The starting design is a 90-residue minibinder that lays its second and third helices across a largely helical face of ribonuclease P protein component 4.

Target sequence: MRYGIKRKKEKQGSIARERIEKLFIEAEKAFPKEPALSKRYVELARKISTRTNTAIPRSLKGKFCKKCNAFLVSGKNARARTRAGKIISTCLECGSIRVVPFVKEKKDKIRKAR

Starting binder sequence: QNSEKEARKKIQKKISELQSKLSSFANNGGSDEMANEAFDSIIEALALIVESGLPKEEKEEFAKKIDDIYEVLIAITYDDDDDDDDDFDR

Predicted structure:
Amino acid sequence: MRYGIKRKKEKQGSIARERIEKLFIEAEKAFPKEPALSKRYVELARKISTRTNTAIPRSLKGKFCKKCNAFLVSGKNARARTRAGKIISTCLECGSIRVVPFVKEKKDKIRKAR
Amino acid sequence: QNSEKEARKKIQKKISELQSKLSSFANNGGSDEMANEAFDSIIEALALIVESGLPKEEKEEFAKKIDDIYEVLIAITYDDDDDDDDDFDR
Repeated sequence: MRYGIKRKKEKQGSIARERIEKLFIEAEKAFPKEPALSKRYVELARKISTRTNTAIPRSLKGKFCKKCNAFLVSGKNARARTRAGKIISTCLECGSIRVVPFVKEKKDKIRKAR
Repeated sequence: QNSEKEARKKIQKKISELQSKLSSFANNGGSDEMANEAFDSIIEALALIVESGLPKEEKEEFAKKIDDIYEVLIAITYDDDDDDDDDFDR
């Protein structure tokens, strides 16, 4: 069977990251007009991530729901609250909750060391 | 209605062009440039669908066709054969 492209894994990872970022830009652009299709862009990006074992960049992990793939816009279909040193993000499309500890606990340790 | 007819035609043409590109990859081999062009064309096709005034069901039908095309592009672009570690003689 003919293949289109052969390349090293590191180059494949670089291409994958670039395309994931571009797809999230497109998801954001599509969201106001067609939220269902903004979800499609997220799905496409996650397929690249899974196929290539390339982590979705940390800056983008808060922009989609891991359960339902919705592109998340705070105040529209997502809510974020801070509570007890954690960020609690709720996807309003499916009810999924994501809890992320934020840097405050780490800063307290650094402040003490000084 | 004329606006919808024109949108439908544009989307169908873009899908046909993508299918042709991927057939060419399968028969002739590809390059990073050709894969980039196909990826950009998929984004353009989805954008045409997003901007169209077509019924929701029709937009979803076109999006499913794009999904099928995308699966082929992913298979061509991200071949795990580069992940083998000295098994070319084994």

Every structure and outcome here comes from computational prediction, and none from an experiment.

On the binder's second helix, Phe39 and Ile43 rest against the target's Leu23 and its neighbors, while Leu46 and Val50 meet the target's Tyr41 and Leu37. From the third helix and the loop after it, binder Tyr70, Ile74 and Tyr78 gather around target Ile48. Acidic binder side chains pair with nearby lysines and arginines on the target. Each trial is compared with the working design, the best one so far.

## Trial 1: L46I and Y78G

Gain, loss or no change from L46I with Y78G? A predicted loss, so both swaps are dropped.

In the second helix, the binder's Ile46 keeps leucine's contact with target Tyr41 and also reaches Glu26. In the loop, binder Tyr78 lies against the target's Gln12, Ile15, Ala16, Ile48, Arg51 and Thr52 and hydrogen-bonds to Arg19. Glycine keeps none of this, and the binder docks differently. Removing the ring is the likelier cause, though neither swap is tested alone.

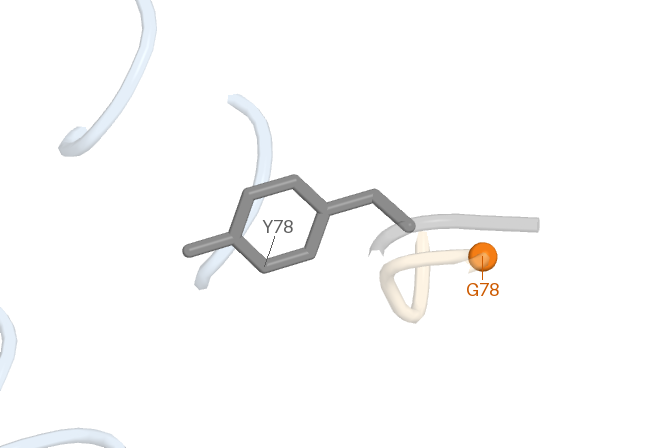
Y78G, with the old binder laid onto the new pose, the old side chain gray and the new residue orange; target residues, blue in these close-ups, are too distant to be drawn. Dashes in these pictures mark polar contacts in a single prediction; the text follows the consensus of the predictions, so the two can differ.

## Trial 2: G29Q

Does the G29Q variant still hold onto the target as well as before? Yes, about as well in the prediction, and the starting design stays.

The binder's Gly29, in a loop, only grazes target Tyr3, and glutamine finds no lasting partner. Binder Glu51 loses its salt bridge to target Lys33, which suggests that this pair is dispensable.

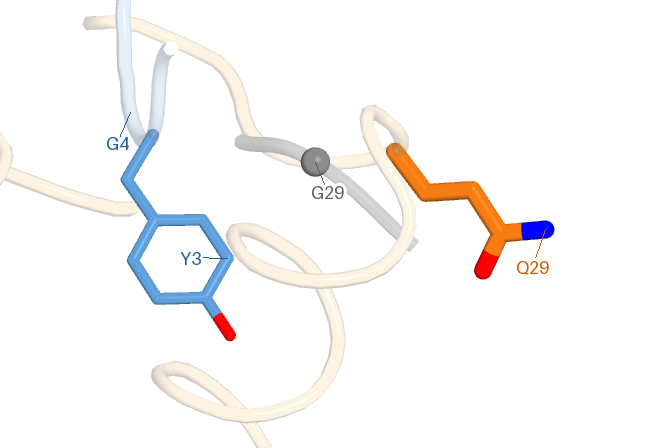
G29Q beside target Tyr3 and Gly4.

## Trial 3: F39H

If the binder carried F39H, would its binding get stronger? No, it is predicted to weaken, so phenylalanine stays.

The binder's Phe39 presses on target Arg19 and Leu23. Histidine keeps Arg19 and hydrogen-bonds to it, but lets go of Leu23. Binder Tyr70 also loses its hydrogen bond to the target's Leu44 backbone and its contact with Lys47. The smaller, more polar ring probably makes a poorer cover for the leucine.

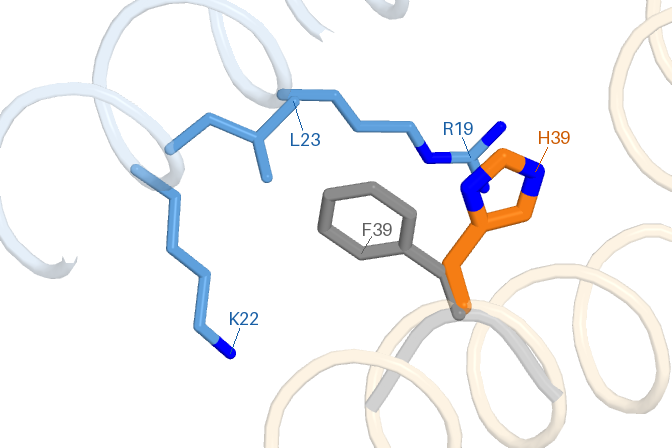
F39H with target Arg19, Lys22 and Leu23.

## Trial 4: D40E and D81E

What do D40E and D81E do to the interaction? Nothing notable in the model, and neither is kept.

Both swaps lengthen a side chain while preserving its charge. From the second helix, binder Glu40 forms the same salt bridge to target Lys22 as aspartate does. Position 81, in the binder's acidic tail, has no stable contact either way.

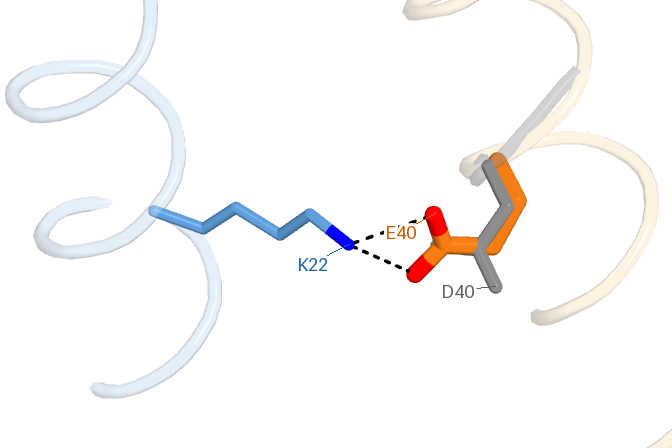
D40E with target Lys22.

## Trial 5: A26M and D40E

Would A26M with D40E disrupt binding? No, predicted binding looks undisturbed, and the working design stands.

Neither alanine nor methionine at position 26 of the binder's first helix settles against the target. Binder Glu40 again pairs with target Lys22, whose flexible side chain seems to accept either acid. The hydrogen bond from binder Asn36 to target Arg19 disappears without evident cost.

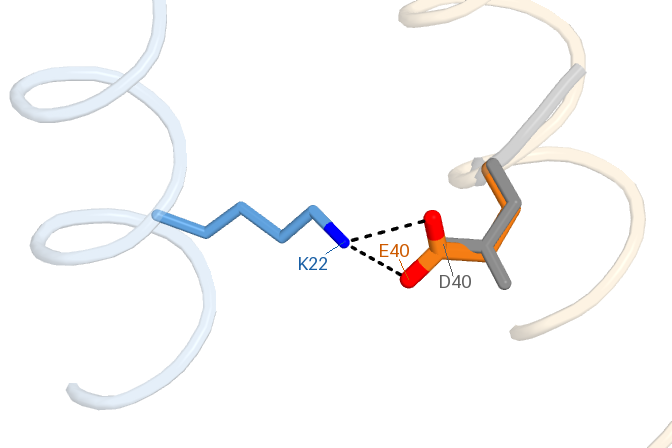
D40E and the target's Lys22.

## Trial 6: A26I and E71D

How does binding shift, if at all, with A26I and E71D? It is not predicted to shift, and the pair is set aside.

Binder Ile26 reaches target Tyr3, which alanine does not. In the third helix, binder Asp71 keeps glutamate's salt bridge to target Lys47 but no longer lies against that side chain. The changes may be minor, or they may cancel.

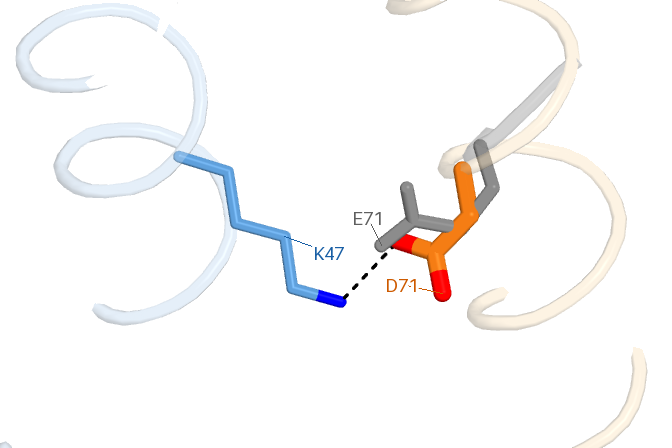
E71D with target Lys47.

## Trial 7: L73F

Gain, loss or no change from L73F? A predicted gain, and this variant becomes the working design.

Leu73, in the binder's third helix, has no regular contact with the target, and phenylalanine only brushes target Arg19, too little to explain the result. Elsewhere, binder Phe39, Lys59 and Asp80 gain contact with target Lys22, Leu37 and Arg51 respectively, while binder Tyr78 leaves target Ala16. The larger ring may help indirectly, by adjusting how the helices sit.

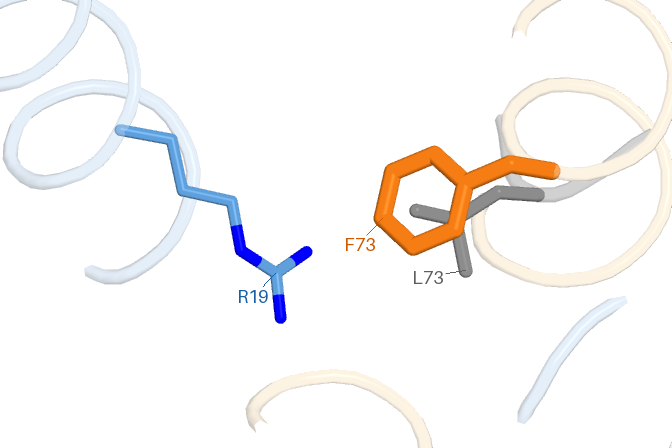
L73F near target Arg19.

## Trial 8: F25D

Does the F25D variant hold on as well as the working design? Yes, the model rates them about equal, and Phe25 stays.

In the binder's first helix, Phe25 has no consistent partner, whereas aspartate touches and hydrogen-bonds to target Tyr3. The pose shifts, bringing binder Met34, Ala35 and Ile76 against that tyrosine too. In exchange, a salt bridge to target Lys11 and hydrogen bonds to target Ile5 and Arg7 are lost. One grip on the target's N-terminal stretch apparently replaces another.

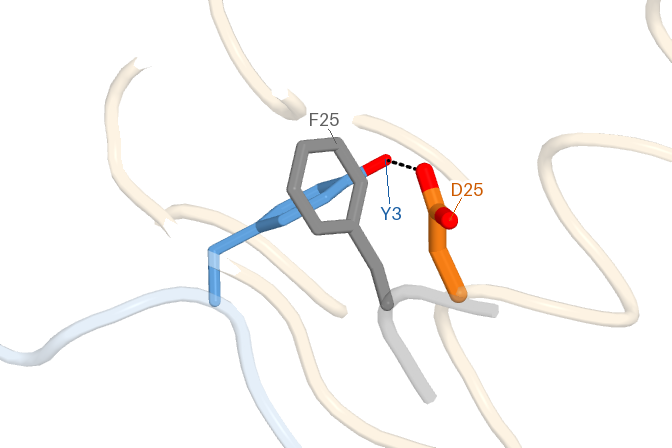
F25D with target Tyr3.

## Trial 9: N28Q and I49L

Would binding get stronger if the binder carried N28Q and I49L? No, it is expected to stay about the same, so neither swap is kept.

Binder position 28 remains clear of the target. In the second helix, Leu49 sits against target Leu37, which isoleucine only skims in the working design. Binder Lys59 loses its own contact with Leu37, so the hydrophobic cover may simply change hands.

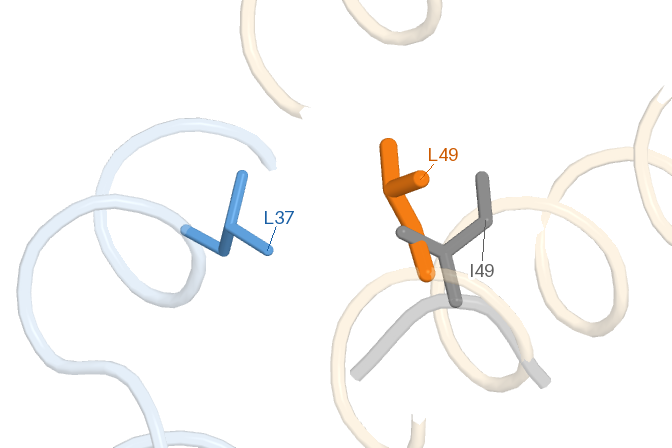
I49L with target Leu37.

## Trial 10: T77Y

What does T77Y do to the interaction? It loosens the modeled interaction, and threonine stays.

At the end of the binder's third helix, Thr77 makes a backbone hydrogen bond with target Arg7. Tyrosine leans on that arginine instead. Binder Ile74 and Asp80 lose contact with target Ile48 and Arg51 respectively, and the backbone link between binder Ile76 and target Ile5 breaks. The bulky ring probably unsettles this end of the interface.

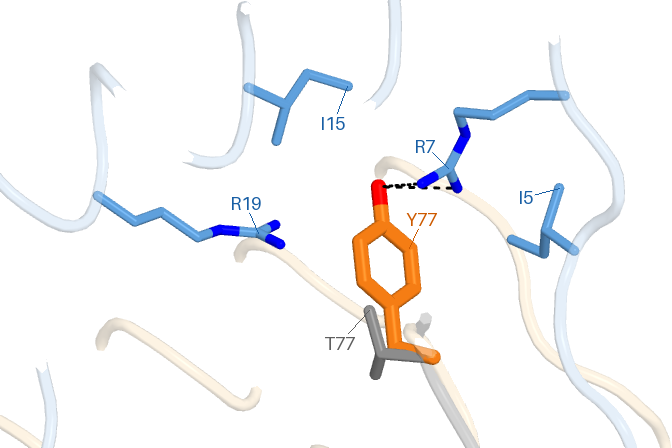
T77Y among target Ile5, Arg7, Ile15 and Arg19.

## Trial 11: N27R

Would N27R disrupt binding? No, computed binding is about the same, and the working design is unchanged.

Neither asparagine nor arginine at this spot in the binder's first helix engages the target. The backbone bond between binder Ile76 and target Ile5 goes again, so its loss alone is unlikely to explain the previous trial.

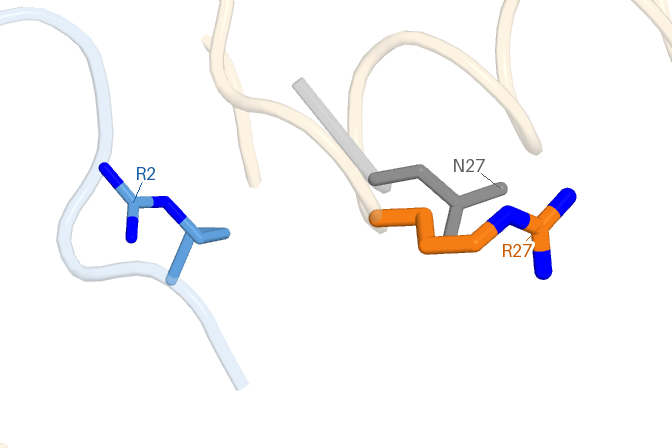
N27R near target Arg2.

## Trial 12: F39Y and E51K

Which way does binding move with F39Y and E51K? Neither way in the prediction, and both swaps are left behind.

Binder Tyr39 gives up target Lys22 but keeps Arg19 and Leu23, adding a hydrogen bond to the Arg19 backbone. Unlike histidine, it retains the six-membered ring, which may be why it still covers the leucine. Binder Glu51 hardly meets target Lys33, and its lysine replacement lies against target Glu34. The pose shifts, with more contact around target Tyr41 and Leu44 but no salt bridge from binder Asp32 to target Arg7.

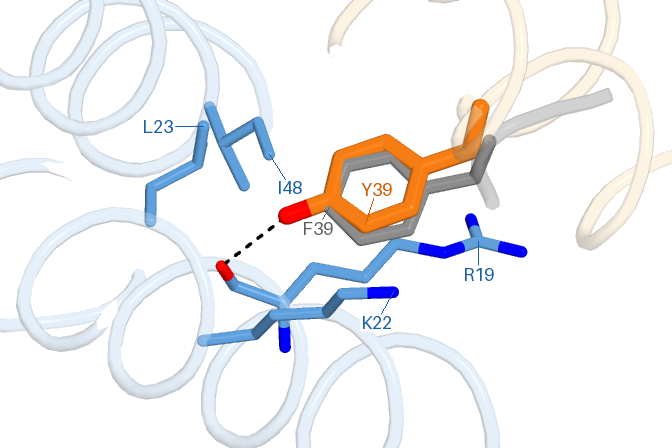
F39Y with target Arg19, Lys22, Leu23 and Ile48.

## Trial 13: F39P

Gain, loss or no change from F39P? A large predicted loss, and the swap is discarded.

The binder's Phe39 spans target Arg19, Lys22 and Leu23. With proline, the model cannot place the binder reliably, so there are no new contacts to interpret. Proline removes the aromatic surface and lacks the backbone NH that a helix needs, so it plausibly damages both the contact and the second helix itself.

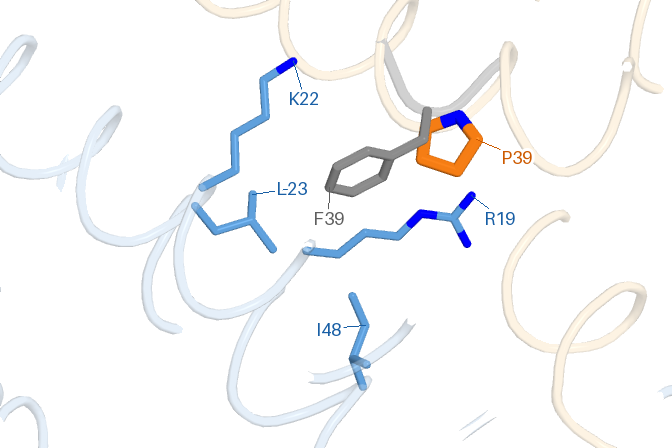
F39P with target Arg19, Lys22, Leu23 and Ile48.

## Trial 14: F25Y and A47F

Does the variant with F25Y and A47F hold on as well as before? Yes, just as well in the model, and the working design stays.

Binder Tyr25, like phenylalanine, has no settled partner. In the second helix, Phe47 trades alanine's backbone hydrogen bond with target Tyr41 for contact with Leu37. The pose shifts, and the binder gains contact with target Tyr41 and Leu44 while losing some with Arg7, Lys22 and Glu26. The exchange appears roughly even.

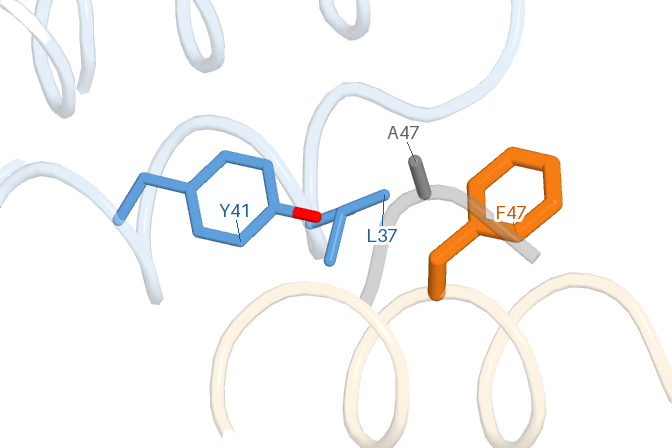
A47F with target Leu37 and Tyr41.

## Trial 15: K64D and E71D

If the binder carried K64D and E71D, would binding get stronger? Yes, it is predicted to strengthen, and both swaps enter the working design.

In the third helix, binder Lys64 sits at the fringe of target Arg40, positive beside positive. Aspartate turns this into a salt bridge. Binder Asp71 keeps the bridge to target Lys47, with less side-chain contact. E71D brought no gain alongside A26I in trial 6, so the charge reversal is the likelier contributor, but it is never tested alone.

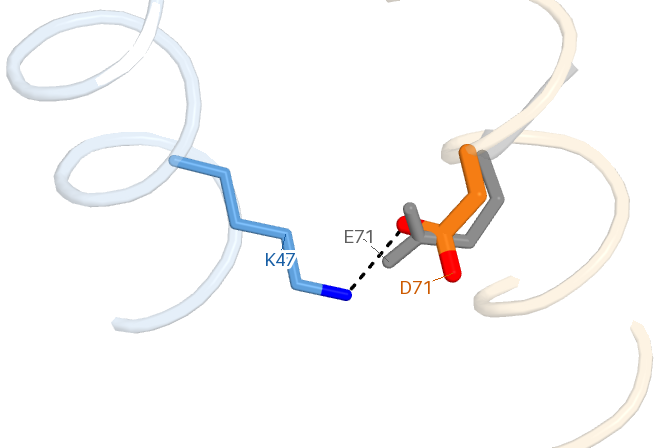
E71D and the target's Lys47.

## Trial 16: F73Y and T77W

What do F73Y and T77W do to the interaction? They loosen it in the prediction, and both are dropped.

Binder Tyr73 hydrogen-bonds to target Arg19, which phenylalanine merely brushes. Binder Thr77, now bonded backbone to backbone with target Ile5, loses that bond as tryptophan, which rests against Ile5 instead. The result echoes T77Y and suggests that large rings fit poorly at 77, although F73Y may share the blame.

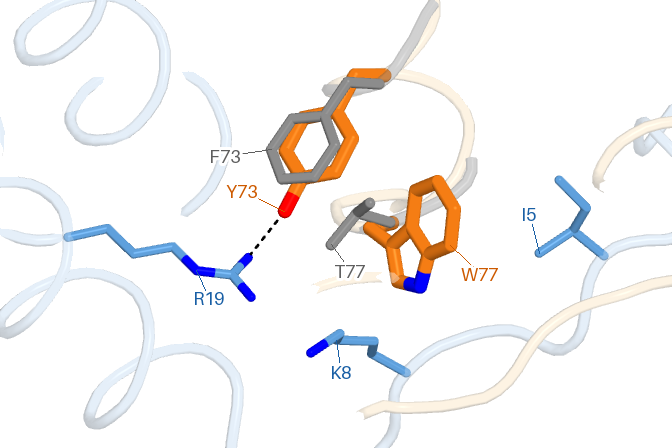
T77W and F73Y with target Ile5, Lys8 and Arg19.

## Trial 17: A35L and D80G

Would A35L with D80G disrupt binding? No, modeled binding holds steady, and neither swap is kept.

Binder Ala35 lightly touches target Ile5 and Arg19, and leucine grazes only Arg19. In the tail, Gly80 loses aspartate's salt bridge to target Arg51 and just skims target Lys8. Binder Asp79 takes over the bridge, which probably cushions the change.

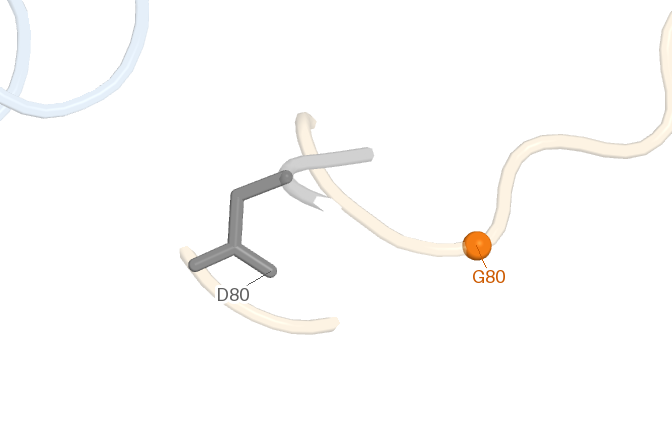
D80G, with the old binder laid onto the new pose and no target residue close enough to be drawn.

## What the target wants

The best design overall is the one from trial 15, carrying K64D, E71D and L73F. It is predicted to bind better than the starting design, with a confidently modeled interface.

Final binder sequence: QNSEKEARKKIQKKISELQSKLSSFANNGGSDEMANEAFDSIIEALALIVESGLPKEEKEEFADKIDDIYDVFIAITYDDDDDDDDDFDR

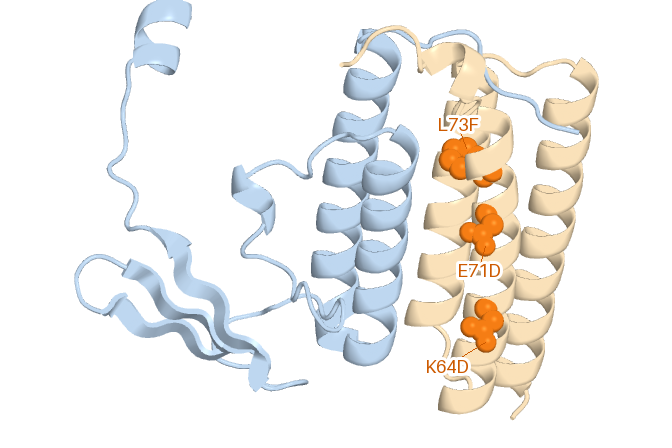
The final complex, with the target pale blue, the binder pale orange and the side chains that differ from the start as orange spheres.

The predictions favor a hydrophobic center edged with negative charge. Binder position 39 suits a six-membered aromatic ring over target Arg19 and Leu23. Binder Tyr70, Ile74 and Tyr78 cover target Ile48 and its surroundings, while Ile43, Leu46 and Val50 cover Leu23, Tyr41 and Leu37, though most of these binder residues are never swapped. Phenylalanine is favored over leucine at binder position 73, probably for indirect reasons.

Around this center, the predictions favor acids facing the target's basic residues: binder positions 60, 64 and 67 toward Arg40, 40 toward Lys22, 71 toward Lys47, and 79 or 80 toward Arg51. Aspartate and glutamate both appear to serve at 40 and 71, and the swaps tried at binder positions 25 to 29 make little difference.

The predictions argue most strongly against proline at binder position 39, and also against histidine there and tyrosine at 77. Tryptophan at 77 and glycine at 78 look unfavorable too, though each is seen only alongside another swap.